# An antibody Fv against an addiction module antitoxin

The target is an addiction module antitoxin from Pseudomonadota, possibly a single domain of it.

Target sequence: MNEPLLDYDPASALRDPQAIALFMADAFETGDAGYIAKALGVVARAKGMTELAHETGLSREQLYRSFSEKGNPTLKTLLAVMRALGLDMTARVHGAS

Starting Fv, numbered sequentially along each chain: VH: QVQLVQSGAEVRKPGASVTVSCKTSGYTFTDHDIVWVRQAPGQGLEWMGVINPNSDITYFAQKFKGRVTLTRDTSTSTVFMELSSLRSDDTAIYYCARIVLYVIRGRIFTSFDFWGQGTLVTVSS VL: DIVMTQSPLSLPVTPGEAASISCRSSQSLLVITGYNALDWYLQKPGQSPQLLIYLASNRYTGVPHRFSGSGSGTEFTLKISRVEAEDVGVYYCMQSRRNFTFGQGTKVEIK

This is the structural model for those sequences.
Amino acid sequence: MNEPLLDYDPASALRDPQAIALFMADAFETGDAGYIAKALGVVARAKGMTELAHETGLSREQLYRSFSEKGNPTLKTLLAVMRALGLDMTARVHGAS
Amino acid sequence: QVQLVQSGAEVRKPGASVTVSCKTSGYTFTDHDIVWVRQAPGQGLEWMGVINPNSDITYFAQKFKGRVTLTRDTSTSTVFMELSSLRSDDTAIYYCARIVLYVIRGRIFTSFDFWGQGTLVTVSS
Amino acid sequence: DIVMTQSPLSLPVTPGEAASISCRSSQSLLVITGYNALDWYLQKPGQSPQLLIYLASNRYTGVPHRFSGSGSGTEFTLKISRVEAEDVGVYYCMQSRRNFTFGQGTKVEIK
Repeated sequence: MNEPLLDYDPASALRDPQAIALFMADAFETGDAGYIAKALGVVARAKGMTELAHETGLSREQLYRSFSEKGNPTLKTLLAVMRALGLDMTARVHGAS
Repeated sequence: QVQLVQSGAEVRKPGASVTVSCKTSGYTFTDHDIVWVRQAPGQGLEWMGVINPNSDITYFAQKFKGRVTLTRDTSTSTVFMELSSLRSDDTAIYYCARIVLYVIRGRIFTSFDFWGQGTLVTVSS
Repeated sequence: DIVMTQSPLSLPVTPGEAASISCRSSQSLLVITGYNALDWYLQKPGQSPQLLIYLASNRYTGVPHRFSGSGSGTEFTLKISRVEAEDVGVYYCMQSRRNFTFGQGTKVEIK
């Protein structure tokens, strides 16, 4: 019985805090909820879903669902995950920079 | 300074297995994935597989699935590649290399920025 | 799989002359505007490969300015403005858009 091979996913190495912050900042700038949820899924998988689940108090299943392209995590869930990733939330004037 | 130091040359008979080690230094071991690339005599380069040393997740080129095992020991910052069921056409220099990421506008790009010195594995009767 | 094709496979050059190496991919390597998943590596005789160019056009740390990369999509070029004796070796392009594939290599020699 042959199982299909997974393509290499370099997101698994996205564990440096500055790289994570830059990656997520770019995702937030899109303003696209599905894209943002997917981007958090990328970072969550890089940290390790089991450890992230323990730190946030969420099940691994909830994390996978919430942070897929079709996911729509609650603000509470988003903040819990960002805190576990060592990220703060802030606001800037749109388009200024 | 970043270094990847590989174990010494190996000679094996067909059907045997070989393990090549790749000891890293000069950076946080778990922050970078490690790729294995081989080069048969007078030939080009081909990737074999990648290990995430933090999660132990592995990826393999189709050609090597089922014959290559990648492991790591975080206490020694070392990655291991085992190639089993050796054939004479497995004679090659085997390299480990560090994967570095570039994050640009939410996209991830990869390069191999530091390479081990290579390990010659000779498979002969 | 993304296939990478280099030309020429052998490139004898006179010292001080320019050299140009071409690499084509079977699929576009353009990931986002201005950024292609394409590297160039040099393997000097008896040595491990070393990174020269990343993202098609960026020189890696310590790489002399005589090396330049260009191209986008499916066609890429590495240029050496004035070849020196230390530039001898085999040059490989590599795509990293989906897994990894190297070109066949271009052997640069002094004639």

All structures and effects on binding are computed, and none is measured.

## CDR-H2 and CDR-H3 along the target's N-terminal region

Our calculations indicate that VH Y59->F/G106->D disfavors complex formation relative to the starting design, our first reference. VH Y59 lies along target L6 to D9, while VH G106 only grazes target F23 and D26. Phenylalanine merely drops a hydroxyl, but aspartate brings a negative charge near D26, a possible source of repulsion. The design has no reliable pose in which to check this.

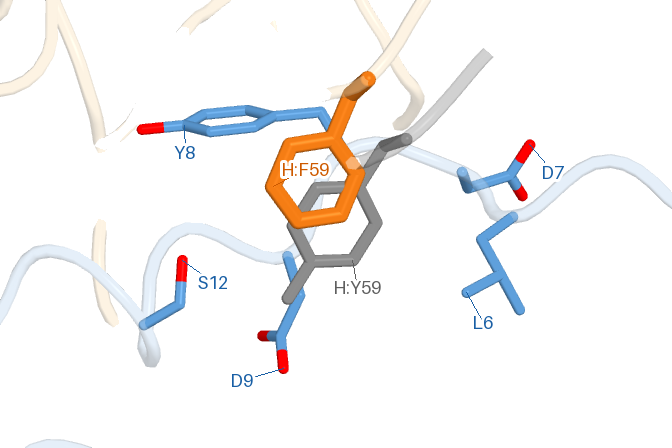
VH Y59->F beside target L6 to D9 and S12, with the old side chain gray, the new one orange and target residues blue. In every panel, a dashed line is a polar contact in that particular model; the description keeps to bonds found in a majority of the models.

Predicted affinity following VH I99->F/G106->R is lower. VH I99 rests against target Y8, where a larger ring may not fit. Arginine at VH 106 could in principle pair with target D26, but it also adds bulk where there was no side chain. The model cannot place this Fv convincingly.

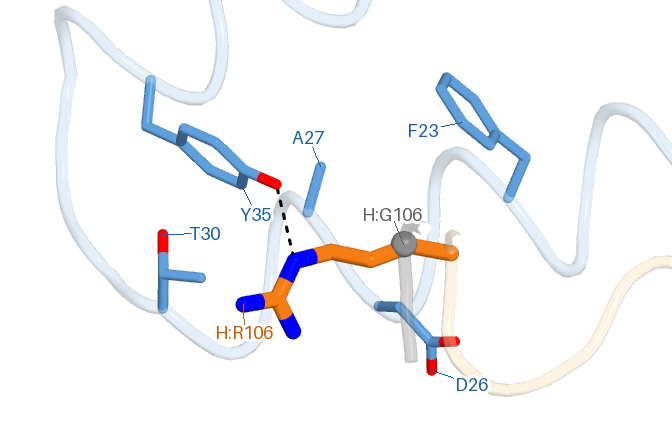
VH G106->R near target F23, D26, A27 and Y35.

Should VH N54->G/VL N99->S be made, recognition is expected to stay about the same. Glycine gives up packing on target R15. Serine keeps the hydrogen bond to the target Y8 backbone but loses both the bond and the packing with D7. Elsewhere, VH Q62 leaves target L5 and VL R98 stops packing on D7, while VH D33 gains a salt bridge to R15 and contact with A13, and VH Y59 reaches S12. Gains and losses may cancel, and the reference stays.

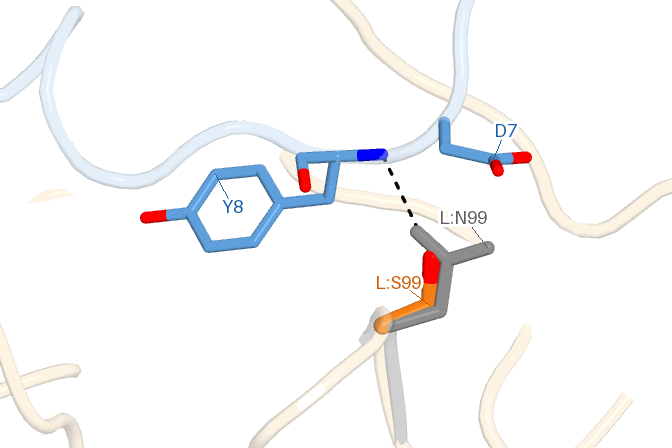
VL N99->S with target D7 and Y8, the old binder overlaid on the new pose.

The calculations suggest that VH V50->Y/Y59->N disfavors the complex. Both original residues pack on target Y8. Tyrosine may crowd the space valine fills, and asparagine offers less nonpolar surface, though no dependable pose confirms either idea.

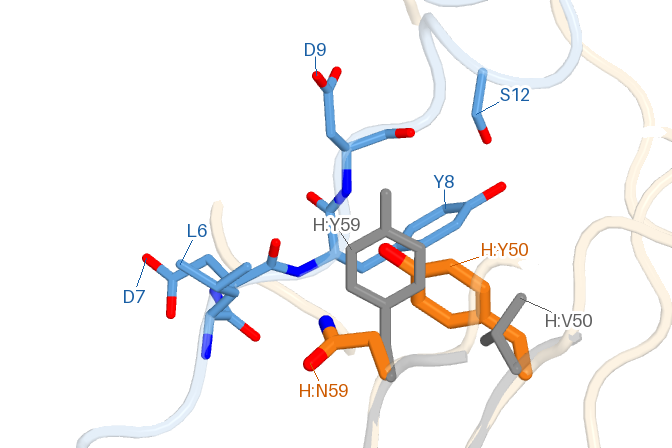
VH V50->Y/Y59->N overlaid on the reference pose, with target L6 to D9 and S12.

With VH Y59->D/I108->V, computed affinity comes out lower, and docking is again uncertain. Aspartate would sit near target D7 and D9, risking repulsion. Valine trims a carbon from VH I108, which covers a hydrophobic patch of target P10, A11, L14 and F23.

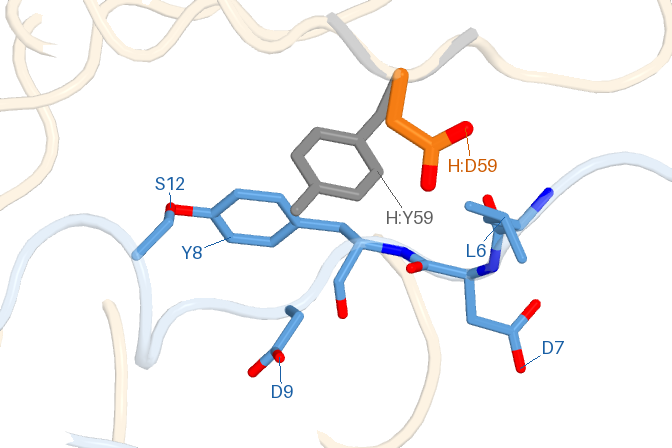
VH Y59->D overlaid on the reference pose, with target L6 to D9 and S12.

If we make VH Y59->R/VL F100->H, recognition is predicted to deteriorate. Arginine might suit the nearby target aspartates, but histidine replaces a phenylalanine packed on target Y8 with a smaller, more polar ring. With no credible pose, their effects cannot be separated.

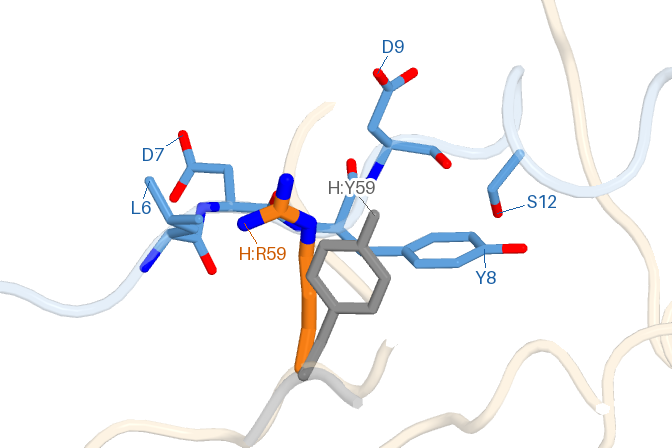
VH Y59->R overlaid on the reference pose, with target L6 to D9 and S12.

## CDR-H3 and the patch around target F23

By our calculations, VH R105->N/I108->Y works against complex formation. VH R105 hardly reaches target D26, though losing its charge could still matter. Tyrosine may be too large for the patch that VH I108 covers. No clear binding mode emerges.

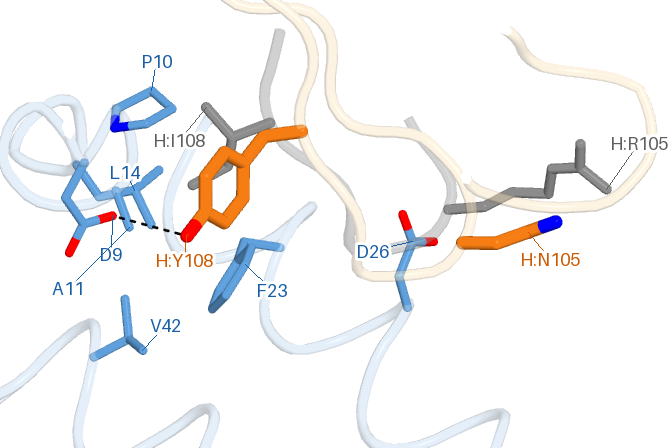
VH R105->N/I108->Y near target P10, A11, L14, F23 and D26.

Modelled affinity after VH R105->H/I108->S/VL R98->W is lower, with the complex unresolved. Serine would leave the hydrophobic patch largely uncovered, histidine weakens the charge near target D26, and tryptophan cannot make VL R98's salt bridge to target D7. Any of these could contribute.

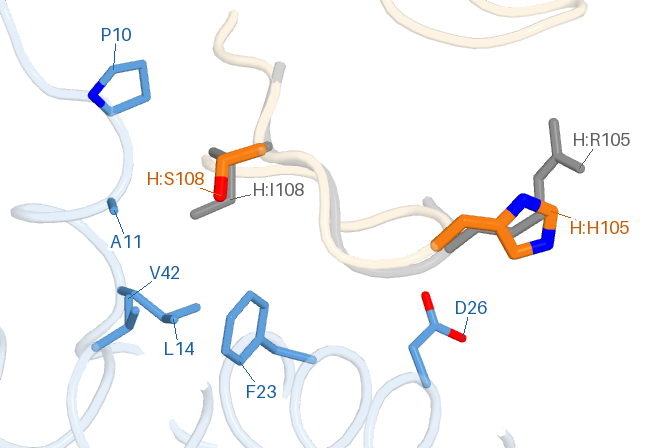
VH R105->H/I108->S near target P10, A11, L14, F23 and D26.

## CDR-H1 and its neighbors near target Y8 and R15

Should VH D33->T/I99->R be introduced, recognition is expected to worsen. VH D33 hydrogen-bonds to target Y8 and VH I99 packs against it. Threonine may fall short of that bond, while arginine puts a charge into a nonpolar contact. This is inference, as the pose is unreliable.

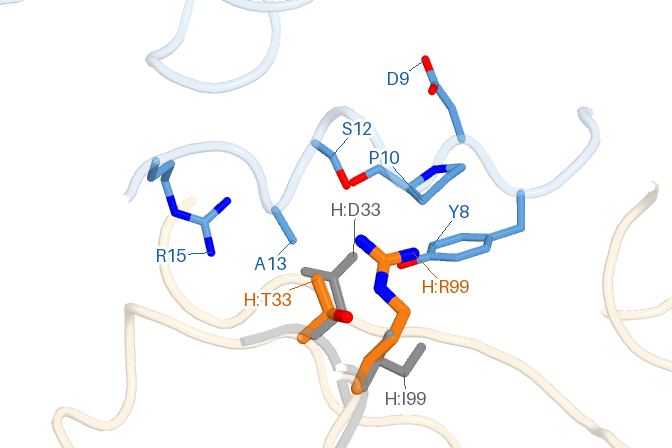
VH D33->T/I99->R overlaid on the reference pose, with target Y8, S12, A13 and R15.

We calculate that VH D33->E/I108->Y disfavors the complex, which again lacks a trustworthy pose. Glutamate keeps the charge, but its extra length may misalign the bond to target Y8. Tyrosine at VH 108 has now appeared in two poorer designs, which casts suspicion on it without isolating it.

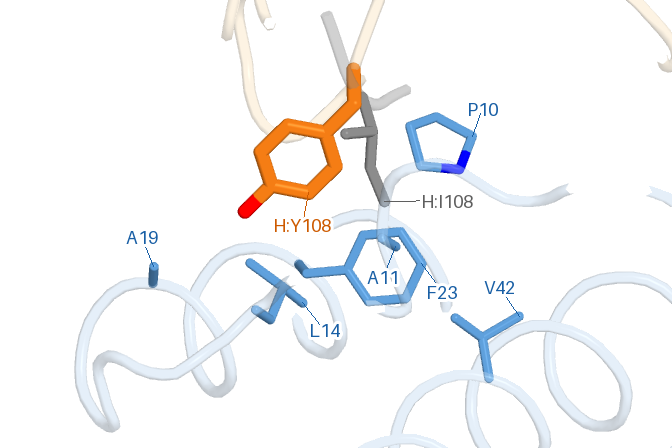
VH I108->Y against target P10, A11, L14 and F23.

Predicted affinity drops with VH D33->N/Y59->L/G106->V. Asparagine could still hydrogen-bond to target Y8 but has no charge for nearby R15. Leucine reshapes the contact along target L6 to D9, and valine may strain CDR-H3 near F23 and D26. The model settles on no pose that would tell us which matters.

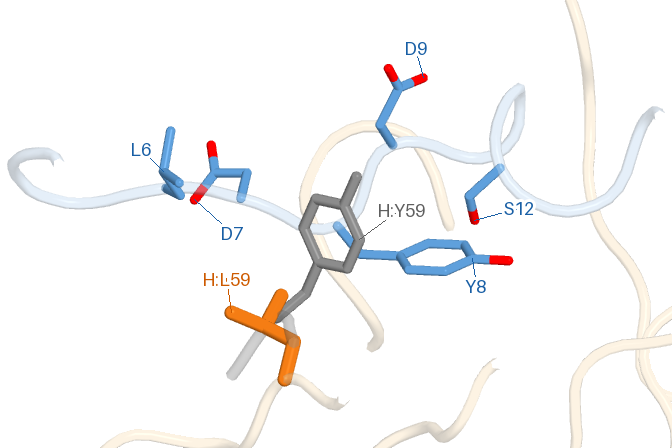
VH Y59->L beside target L6 to D9 and S12.

Should VH H32->Y/VL V31->E be made, recognition is predicted to improve, and this design becomes the reference. Neither original residue holds a steady contact. The tyrosine just reaches target R15 and D16, the glutamate makes no lasting contact, and neighboring VH D33 gains a salt bridge to R15. Better seating of CDR-H1 is a plausible explanation, although neither change is tested alone.

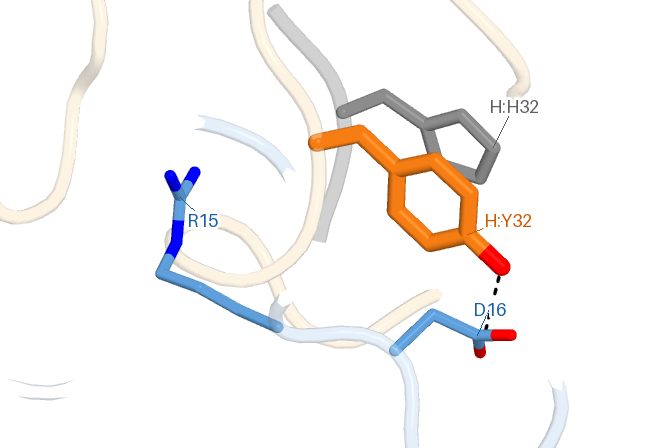
VH H32->Y beside target R15 and D16.

Our calculations indicate that VH D33->H/I99->F strongly disfavors complex formation, leaving no convincing pose. VH D33 now packs on and hydrogen-bonds to target Y8 while pairing with R15. Histidine forfeits the negative charge, and two new rings beside Y8 probably crowd it.

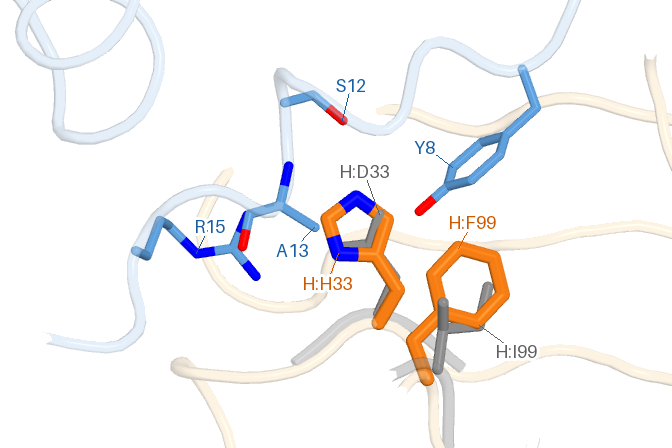
VH D33->H/I99->F overlaid on the reference pose, with target Y8, S12, A13 and R15.

## The heavy-chain contact loops and the light-chain periphery

Computed affinity following VH V103->I/VL T33->E is higher, so both changes enter the reference. Valine touches target A19, L22 and F23, whereas isoleucine keeps L22 and F23 and may fit that hydrophobic surface more snugly. VH D31 also gains packing on target R15 and D16. VL 33 has no steady contact before or after, so its part is unexplained.

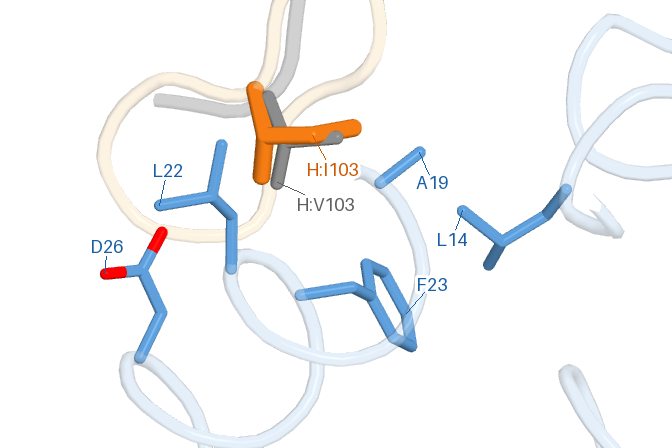
VH V103->I among target L14, A19, L22, F23 and D26.

If VH Y59->S/VL G34->D is made, recognition is expected to improve, and this becomes the reference. Tyrosine covers target L6, D7 and Y8, serine touches only Y8, and VL 34 stays out of steady contact. The contacts do not explain the gain. They do suggest that the ring at VH 59 is dispensable here, so earlier losses cannot simply be blamed on its removal.

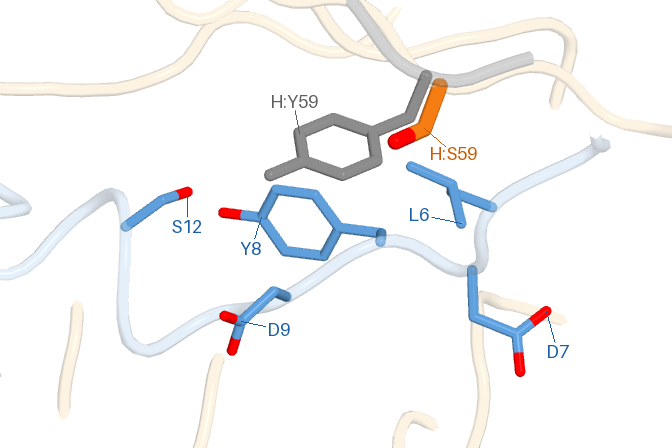
VH Y59->S beside target L6 to D9 and S12.

The calculations have VH Y32->H/S59->Y/VL N58->K disfavoring the complex. In the reference, VH Y32 has come to pack on and hydrogen-bond to target D16, whereas histidine only brushes R15. Tyrosine at VH 59 recovers target L6 and D7, VH T110 gains packing on P10, and VL 58 remains off the interface. Losing the D16 bond may outweigh the added packing, consistent with the earlier result at VH 32.

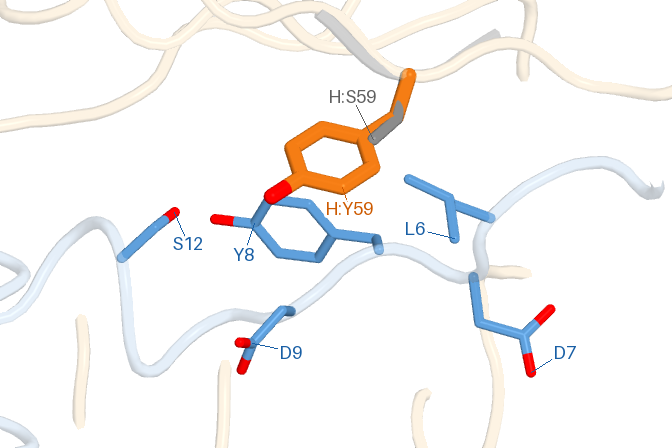
VH S59->Y beside target L6 to D9 and S12.

Predicted affinity after VH D31->V/V50->L is much lower, with no reliable pose. VH D31 packs on target R15 and D16, so valine removes a like charge near D16 but also a possible attraction to R15. Leucine at VH 50 may overfill the space next to target Y8, as tyrosine may have done earlier.

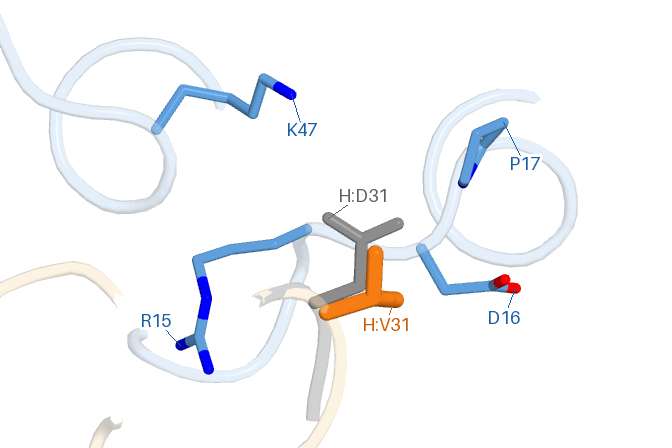
VH D31->V overlaid on the reference pose, with target R15, D16, P17 and K47.

Should VH D56->G/I57->E/S59->M be made, recognition is predicted to improve, and all three changes are kept. Methionine extends the contact from target Y8 back to L6 and D7, perhaps because a flexible nonpolar chain follows this loop well. VH 56 and 57 make no steady contacts in either design but could alter the shape of CDR-H2, so methionine cannot take sole credit.

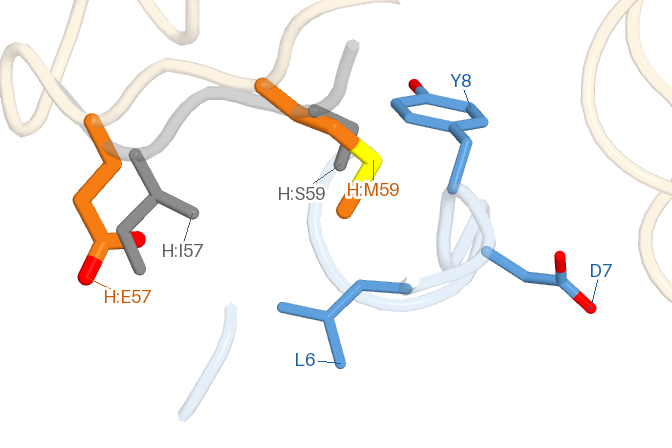
VH I57->E/S59->M beside target L6, D7 and Y8.

## The whole interface

This last design is the best overall, predicted to bind far better than the start, with moderate confidence in its interface. It carries VH H32->Y/D56->G/I57->E/Y59->M/V103->I and VL V31->E/T33->E/G34->D.

Final sequence: VH: QVQLVQSGAEVRKPGASVTVSCKTSGYTFTDYDIVWVRQAPGQGLEWMGVINPNSGETMFAQKFKGRVTLTRDTSTSTVFMELSSLRSDDTAIYYCARIVLYIIRGRIFTSFDFWGQGTLVTVSS VL: DIVMTQSPLSLPVTPGEAASISCRSSQSLLEIEDYNALDWYLQKPGQSPQLLIYLASNRYTGVPHRFSGSGSGTEFTLKISRVEAEDVGVYYCMQSRRNFTFGQGTKVEIK

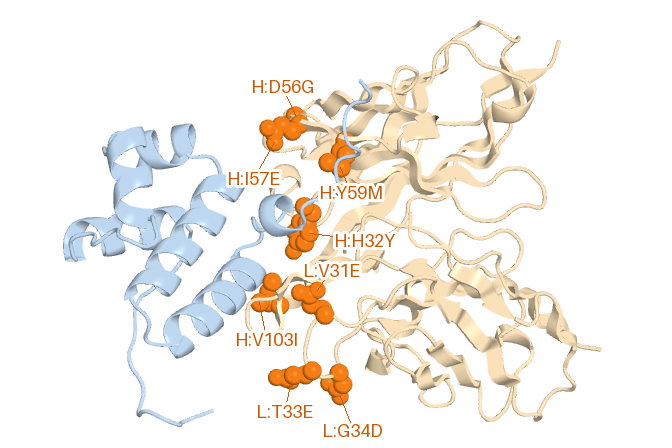
The final complex, with the target pale blue, the binder pale orange and side chains that differ from the start as orange spheres.

The predictions favor enclosing target Y8 with compact hydrophobic residues at VH V50 and I99, the ring of VL F100 and a hydrogen bond from VH D33. VH M59 follows target L6 to Y8, though serine also serves there. VL R98 supplies a positive charge for target D7, and VL N99 bonds to D7 and the Y8 backbone.

At target R15 and D16, they favor aspartate at VH 33 for the salt bridge and tyrosine at VH 32 for the hydrogen bond, supported by VH T30, D31, N52 and N54. Aliphatic VH L101, I103 and I108 suit the hydrophobic surface running from target P10 to F23, while VH R105 and G106 make backbone hydrogen bonds to D26. Acidic residues in CDR-L1 accompany three gains, for reasons the contacts do not reveal.

Since every design combines changes, the cautions are tentative. The predictions argue against enlarging VH 50 or 99, replacing VH D33 or I108, adding a side chain at VH 106, or giving up hydrophobic packing around target Y8.